# Reading the interface of a minibinder for a Bacillota mobilization protein

The target is a mobilization protein from Bacillota.

Target sequence: MNVKSDEERKSKVLKVRLNDSEFAKLKKYTEESGLRSMSEYIFNSILATPIIELTDEELAPDKARFKEIADRINSIAIQVNQTGNIYPEDMQEIRQGVEEISARLAEYQEKLESLAVTPQTFKAIVDKAHEDVRK

Starting binder sequence: MSRRSPYKPSREELELALKALLIGAAMETGEAETAEEIEALFDDPIAYVNGDPRPYERASPEYKEAIETILRLIEAAD

In silico complex, binder last:
Amino acid sequence: MNVKSDEERKSKVLKVRLNDSEFAKLKKYTEESGLRSMSEYIFNSILATPIIELTDEELAPDKARFKEIADRINSIAIQVNQTGNIYPEDMQEIRQGVEEISARLAEYQEKLESLAVTPQTFKAIVDKAHEDVRK
Amino acid sequence: MSRRSPYKPSREELELALKALLIGAAMETGEAETAEEIEALFDDPIAYVNGDPRPYERASPEYKEAIETILRLIEAAD
């Protein structure tokens, strides 16, 4: 009778606190993935999570522009603190700046969502990761 | 000769200004390095400044003063 090696035995336990909503999502995703357990789902998500690295170069123009907008709003806020007044032109500049930031973040969020792993695609990613490990 | 009239921003407009300042401060301190972290600041800036950590606490004095000024104006608009 062969004894399992220590490498095959799962002897370590991690505790993670989840609220009811988080637990329900984990259970639902595990069931939809076709994997046997939540522990298996968690471990394979580490192996199969696509590493989408948005480099500093992809964000660098937006960061510089966001900094410019924030600096201008900072100057307006200091003026308001000193004078007690804000003018419509100043508020228009603030609104336009925030709208530009919001639009840029929405575009970025759409890109991330197009790359997001869904429960339906998770099994395919896990299967591919297992194939790559086997090579 | 007409002069610009003072403008009293709404709470929503002041929250817009707060969002931009928090993004600037968080980028200065390195607390918002990902788009997800920046998006969180953008969704609910009042909840974020009341949480822990606060990105503006380590920002330059100029950013801290501006953020605190906007927060005072928000309180006064209530």

All structures and binding effects here are computed predictions, not experimental findings.

## The binder's N-terminal loop and helical face

Could changing the binder's serine 5 to methionine and proline 6 to phenylalanine boost binding?

Prediction: No, it likely reduces binding. In the starting design, our first baseline, loop residue Pro6 rests against target Asn85 and Tyr87, while Ser5 only grazes the surface. The variant cannot be placed reliably on the target. Losing proline's rigidity may loosen the loop, though either replacement could be responsible.

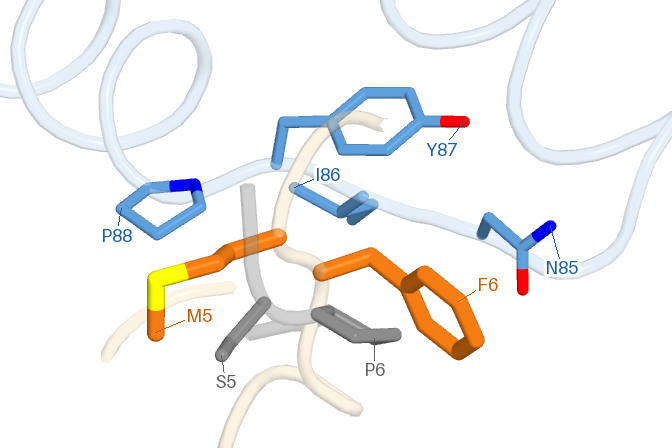
Serine 5 to methionine and proline 6 to phenylalanine beside target Asn85 through Pro88, with old side chains gray, new ones orange and target residues blue. These views use one predicted model apiece and draw its polar contacts as dashes; only those that persist from model to model count as bonds in the text.

How does complex formation respond to changing the binder's proline 9 to leucine and tyrosine 63 to phenylalanine?

Prediction: It is disfavoured. Baseline Pro9 touches target Ile86 and Met91, and Tyr63, in helix 4, hydrogen-bonds to target Asp71. Phenylalanine lacks the hydroxyl for that bond, a plausible cost, but there is no dependable model of this complex to check.

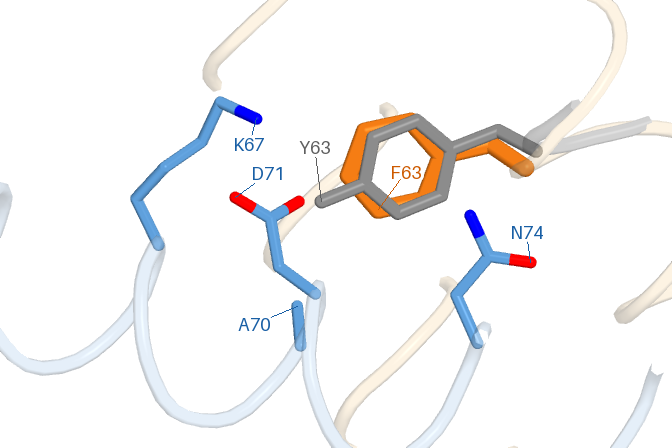
Tyrosine 63 to phenylalanine, overlaid on the baseline pose near target Lys67, Ala70, Asp71 and Asn74.

If the binder differed only by proline 6 to arginine and glutamate 57 to arginine, would binding remain the same?

Prediction: No, it would decrease. The proline ring that lies against target Asn85 and Tyr87 is gone again, while binder Glu57 has no lasting contact to lose. That casts suspicion on position 6, although the variant's placement is uncertain and the added positive charge could also matter.

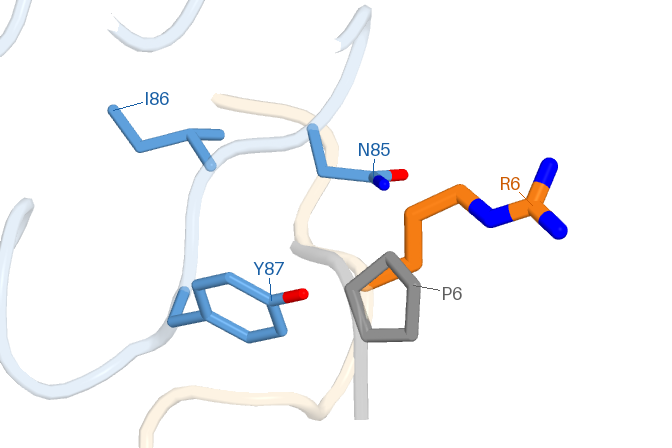
Proline 6 to arginine, overlaid on the baseline pose beside target Asn85, Ile86 and Tyr87.

What affinity change is expected from switching the binder's leucine 21 to threonine and phenylalanine 42 to tyrosine?

Prediction: A decrease. Binder Leu21 meets target Ile73 and Asn74, and binder Phe42 nestles among target Val98, Ile101, Ser102 and Leu105. Both replacements bring hydroxyls to largely nonpolar surroundings, where shedding water may go unrewarded. No trustworthy bound arrangement emerges.

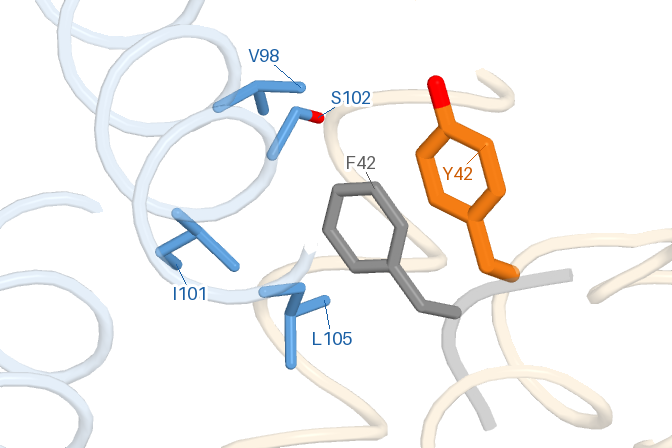
Phenylalanine 42 to tyrosine among target Val98, Ile101, Ser102 and Leu105.

## The helices facing target Asp71 and Leu105

Could changing the binder's methionine 27 to isoleucine and glutamate 62 to arginine strengthen binding?

Prediction: Yes, it likely boosts binding greatly, and this variant becomes the baseline. Ile27 keeps methionine's contacts with target Lys63 and Phe66. Where Glu62 only brushes target Asn74, Arg62 packs against it and hydrogen-bonds to the backbone of target Asp71. Binder Ile38 also reaches target Lys63. A positive charge near an aspartate and a less flexible side chain beside Phe66 may both help.

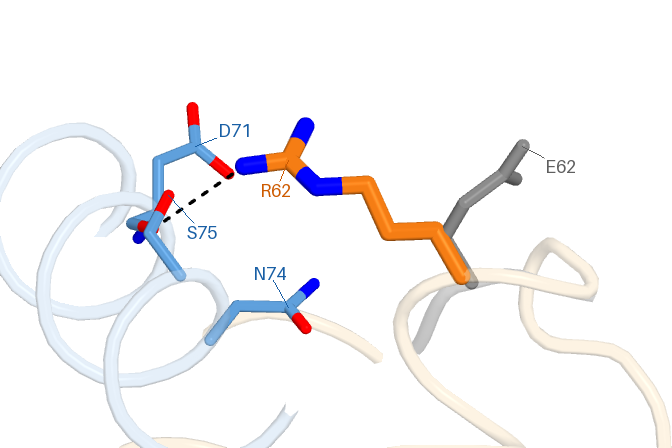
Glutamate 62 to arginine beside target Asp71, Asn74 and Ser75.

What happens to complex formation on changing the binder's alanine 35 to proline and tyrosine 63 to arginine?

Prediction: It is favoured, and both replacements carry forward. Tyrosine's hydrogen bond to target Asp71 gives way to a salt bridge, and Arg63 also hydrogen-bonds to target Asn74 and the backbone of Ala70. Pro35, in helix 2, touches target Leu59 as well as Tyr108. These gains apparently outweigh the nearby positive charge of target Lys67 and some lost packing, including that of binder Phe42 on target Leu105.

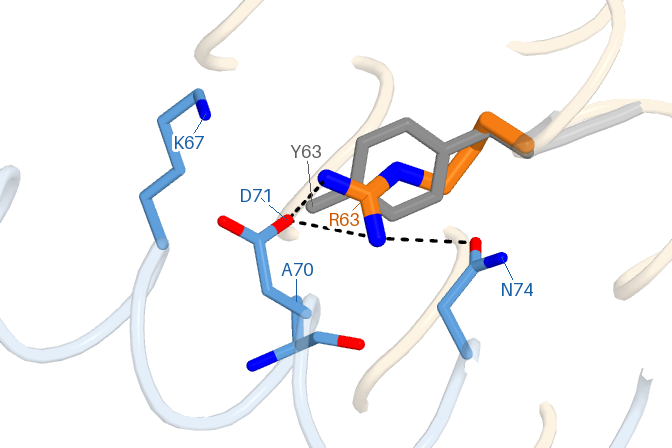
Tyrosine 63 to arginine with target Lys67, Ala70, Asp71 and Asn74.

Would binding stay the same with the binder replacements proline 35 to alanine, glutamate 39 to glutamine and isoleucine 46 to leucine?

Prediction: No, it would increase, making this the baseline. Ala35 holds on to target Leu59 and Tyr108, so those contacts do not require proline. Gln39 settles against target Leu105, which Glu39 hardly reaches; a neutral amide may suit that nonpolar neighbour better. Binder Phe42 regains the same leucine, and binder Lys8 adds a backbone hydrogen bond to target Asn85. Leu46 makes no persistent contact, leaving its contribution unclear.

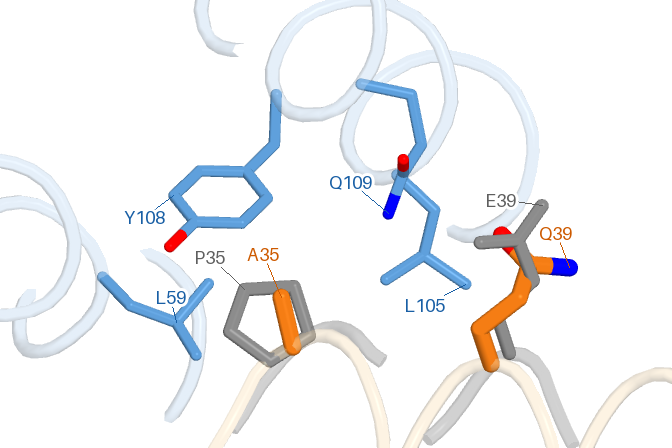
Proline 35 to alanine and glutamate 39 to glutamine near target Leu59, Leu105, Tyr108 and Gln109.

How should affinity shift on changing the binder's glutamine 39 to tyrosine and arginine 63 to leucine?

Prediction: A large decrease. Tyr39 still leans on target Leu105, but Leu63 gives up the whole polar network with target Ala70, Asp71 and Asn74. Leucine's side chain offers neither charge nor hydrogen bonds, making it the likelier cause.

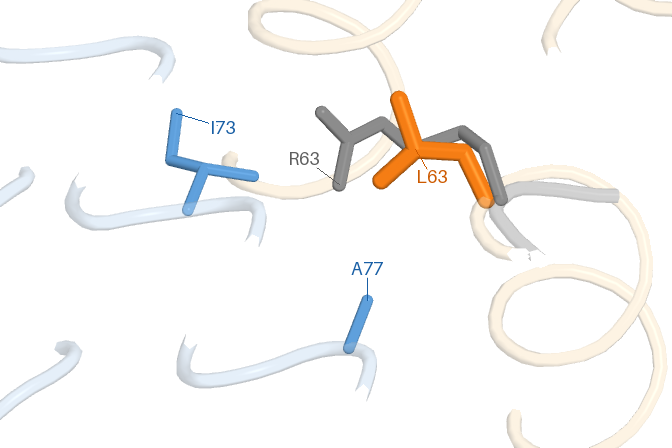
Arginine 63 to leucine near target Ile73 and Ala77, with the old binder overlaid on the new pose.

Could changing the binder's alanine 26 to glycine and arginine 63 to leucine improve binding?

Prediction: No, it likely reduces binding sharply, and the bound position becomes uncertain. Ala26 has no stable contact with the target, though glycine could destabilize helix 1. A second steep drop with Leu63 suggests that arginine's bonds around target Asp71 matter.

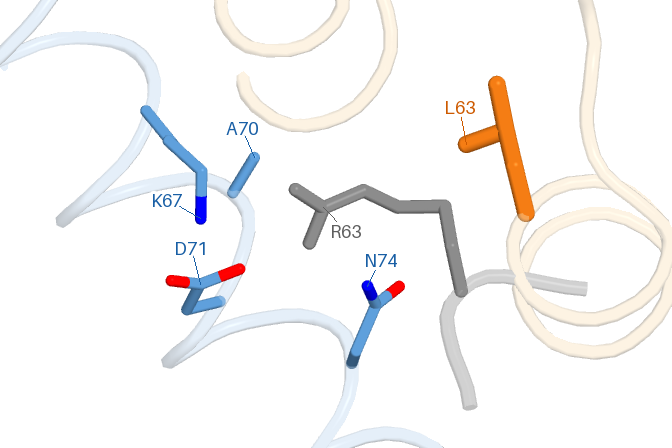
Arginine 63 to leucine beside target Lys67, Ala70, Asp71 and Asn74.

## Helix 1, helix 4 and the loop beside target Ile86

How does complex formation fare after changing the binder's leucine 16 to glutamine and alanine 20 to serine?

Prediction: It is essentially unaffected, and the baseline stays. Leu16 touches target Met91, Arg95 and Val98, whereas Gln16 keeps only Val98. Ser20, like alanine, just skims the surface around target Ile73. This stretch of helix 1 seems to tolerate some polarity without profiting from it.

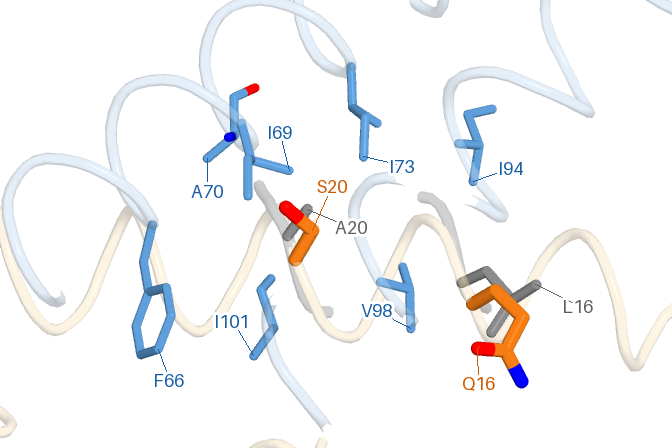
Leucine 16 to glutamine and alanine 20 to serine facing target residues including Ile73, Val98 and Ile101.

If glutamate 33 to arginine and arginine 63 to asparagine were the binder's only changes, would binding hold steady?

Prediction: No, it would decrease. Position 33 keeps its hydrogen bond to target Lys63, which uses the backbone. Asn63 still bonds to target Asn74 but, being shorter and neutral, loses the Asp71 salt bridge and the Ala70 contacts. Polarity alone appears insufficient here.

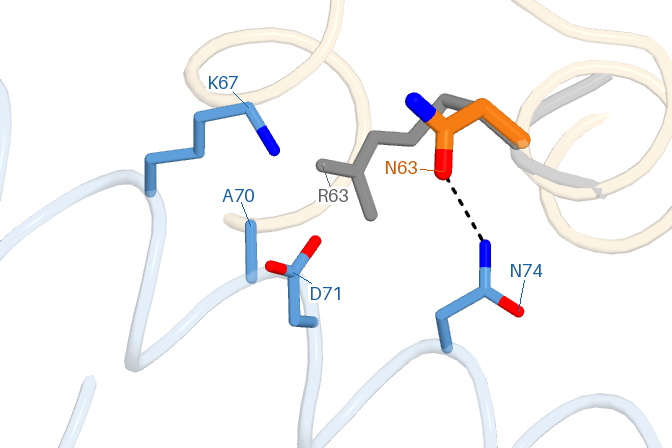
Arginine 63 to asparagine near target Lys67, Ala70, Asp71 and Asn74.

What is the expected affinity change for the binder replacements serine 5 to phenylalanine, tyrosine 7 to lysine and glutamate 28 to arginine?

Prediction: A large decrease. Baseline Tyr7 pairs backbone to backbone with target Ile86 and lies against Pro88, while binder Ser5 and Glu28 make only glancing contact. Arg28 might be repelled by target Lys67, or the loop might be disturbed; without a reliable structure, the causes cannot be separated.

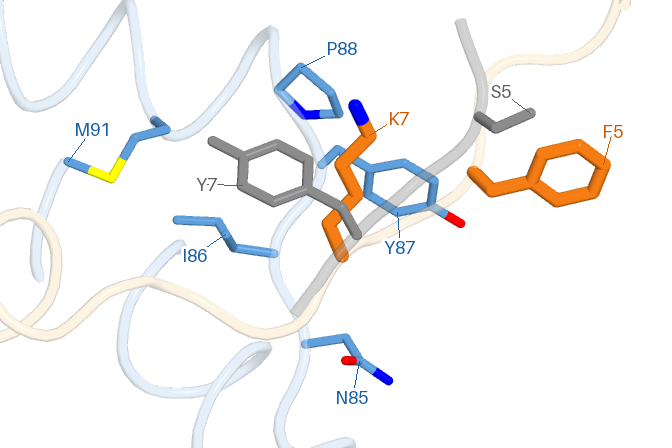
Tyrosine 7 to lysine and serine 5 to phenylalanine beside target Asn85 through Pro88 and Met91.

Could the binder gain affinity from arginine 4 to proline, arginine 63 to methionine and leucine 73 to valine?

Prediction: No, binding likely weakens. Pro4 preserves the contact with target Pro88. Met63 lies along target Lys67 and Ala70 but makes none of arginine's polar bonds, and the shorter Val73 loses leucine's contact with target Val80. Either loss could explain the decline.

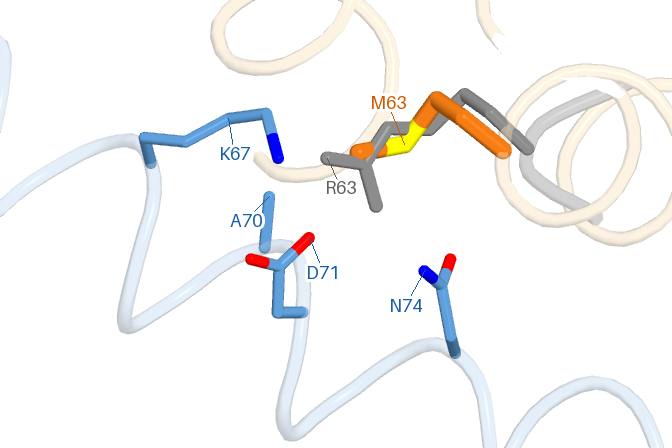
Arginine 63 to methionine with target Lys67, Ala70, Asp71 and Asn74.

What does changing the binder's tyrosine 7 to aspartate and threonine 69 to isoleucine do to complex formation?

Prediction: It stays about level, and neither replacement is kept. Asp7 loses tyrosine's packing but retains the backbone bond to target Ile86. Ile69 touches target Ile78 in addition to Asn81. Either the backbone bond matters more than the ring, or the new nonpolar contact offsets the loss.

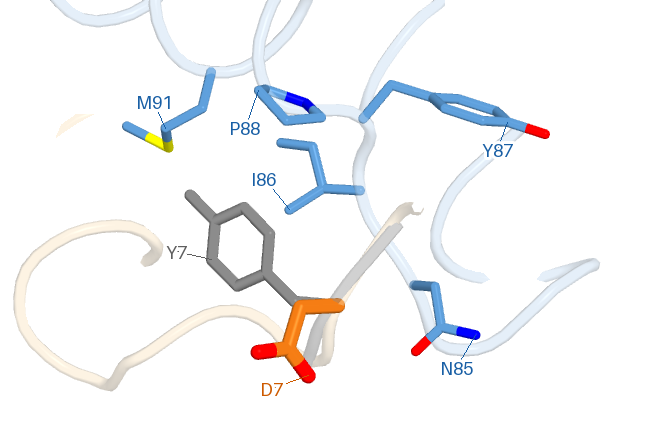
Tyrosine 7 to aspartate near target Asn85 through Pro88 and Met91.

Would binding be unchanged by the binder replacements arginine 3 to phenylalanine, tyrosine 7 to phenylalanine and leucine 21 to histidine?

Prediction: No, it would fall steeply, with no convincing placement on the target. In the baseline, Arg3 touches target Tyr87 and Leu21 covers target Ile73 and Asn74. Position 7 loses only a hydroxyl, so a polar histidine against Ile73 is a stronger suspect. This fits the earlier Thr21 variant, though neither isolates the position.

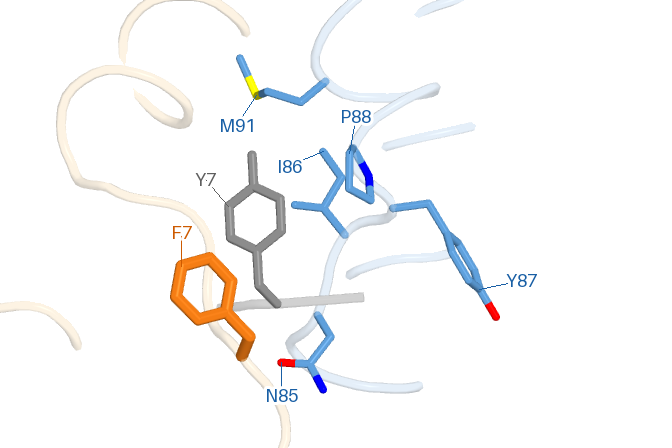
Tyrosine 7 to phenylalanine, overlaid on the baseline pose beside target Asn85 through Pro88 and Met91.

## Packing along the target's loop and helices

What affinity change should follow from switching the binder's arginine 4 to methionine and lysine 19 to phenylalanine?

Prediction: A decrease. Met4 still meets target Pro88, and Phe19 packs against target Val98 and Ile101, where lysine makes little contact. However, binder Phe42 loses target Val98, binder Ala35 loses target Leu59, and binder Glu33 loses its bond to target Lys63. The added ring may displace established contacts.

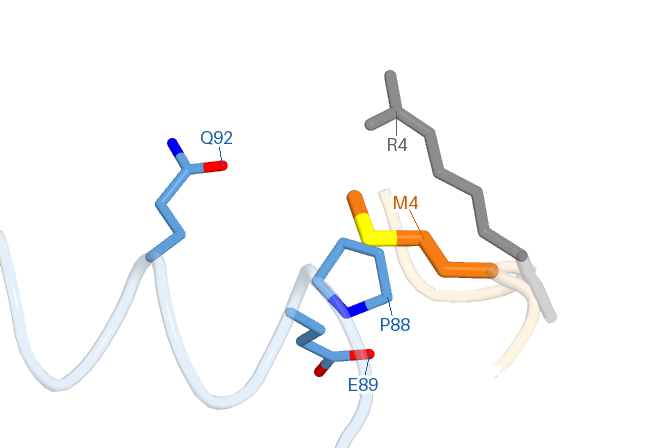
Arginine 4 to methionine near target Pro88, Glu89 and Gln92.

Could changing the binder's proline 9 to alanine and isoleucine 27 to methionine enhance binding?

Prediction: No, it likely reduces binding. The direct contacts do not explain why: Met27 keeps target Lys63 and Phe66, and Ala9 adds target Met91 to Ile86. Greater flexibility at either site is one possibility, and binder Lys8 does lose its backbone bond to target Asn85.

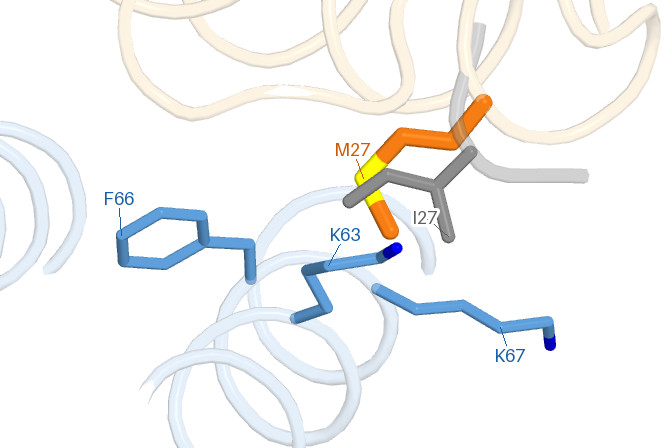
Isoleucine 27 to methionine beside target Lys63, Phe66 and Lys67.

How is complex formation affected by changing the binder's tyrosine 7 to leucine and proline 9 to serine?

Prediction: It is disfavoured. Both positions go from packing against target Ile86 to scarcely touching it, and the backbone bonds to target Ile86 and Asn85 disappear. Together with the Leu9 and Ala9 variants, this suggests that proline helps hold the loop in shape.

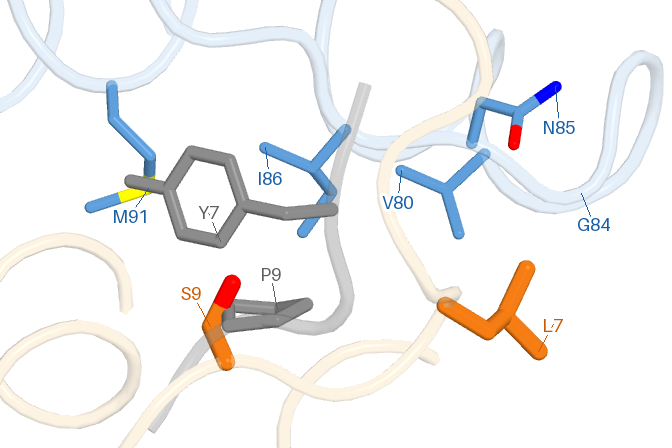
Tyrosine 7 to leucine and proline 9 to serine near target Asn85, Ile86 and Met91, with the old binder overlaid on the new pose.

If the binder differed only by alanine 35 to phenylalanine and phenylalanine 42 to threonine, would binding remain the same?

Prediction: No, it would decrease. Phe35 adds target Leu105 to alanine's contacts, but the small Thr42 abandons target Val98, Ile101 and Ser102 and only grazes Leu105. A ring elsewhere on helix 2 apparently cannot make up for uncovering this patch.

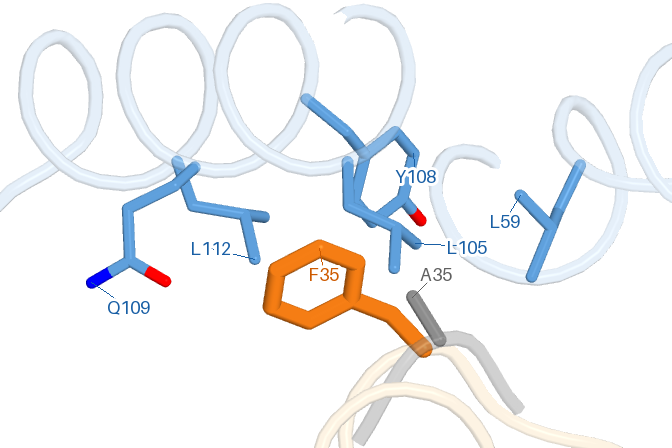
Alanine 35 to phenylalanine among target Leu59, Leu105, Tyr108, Gln109 and Leu112.

## What this target wants from a binder

The best design overall is predicted to bind far better than the start. It carries methionine 27 to isoleucine, glutamate 39 to glutamine, isoleucine 46 to leucine, glutamate 62 to arginine and tyrosine 63 to arginine.

Final binder sequence: MSRRSPYKPSREELELALKALLIGAAIETGEAETAEEIQALFDDPLAYVNGDPRPYERASPRRKEAIETILRLIEAAD

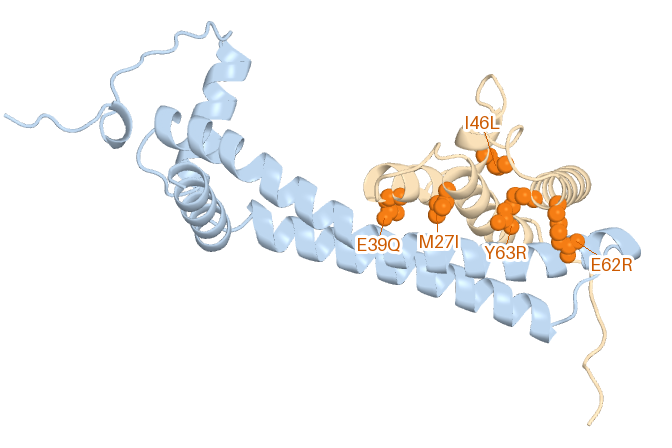
The final complex, with the target pale blue, the binder pale orange and side chains that differ from the start as orange spheres.

The predictions most consistently favour arginine at binder position 63, long and charged enough to link target Ala70, Asp71 and Asn74. Variants with leucine, asparagine or methionine there all lose ground. Next door, the favoured Arg62 ends up hydrogen-bonding to target Asn74 and Ser75.

Around this polar centre, the predictions favour nonpolar binder side chains: Leu21 on target Ile73, Ile27 on target Phe66, Leu73 on target Val80, and Phe42 between target Val98 and Leu105, with neutral Gln39 alongside. In the binder's loop, they favour keeping Pro6, Pro9 and the backbone bonds to target Asn85 and Ile86.

They argue against polar replacements at binder positions 21 and 42, and against added bulk that comes at the expense of existing contacts. Because every variant combines replacements, these preferences remain inferences about the individual residues.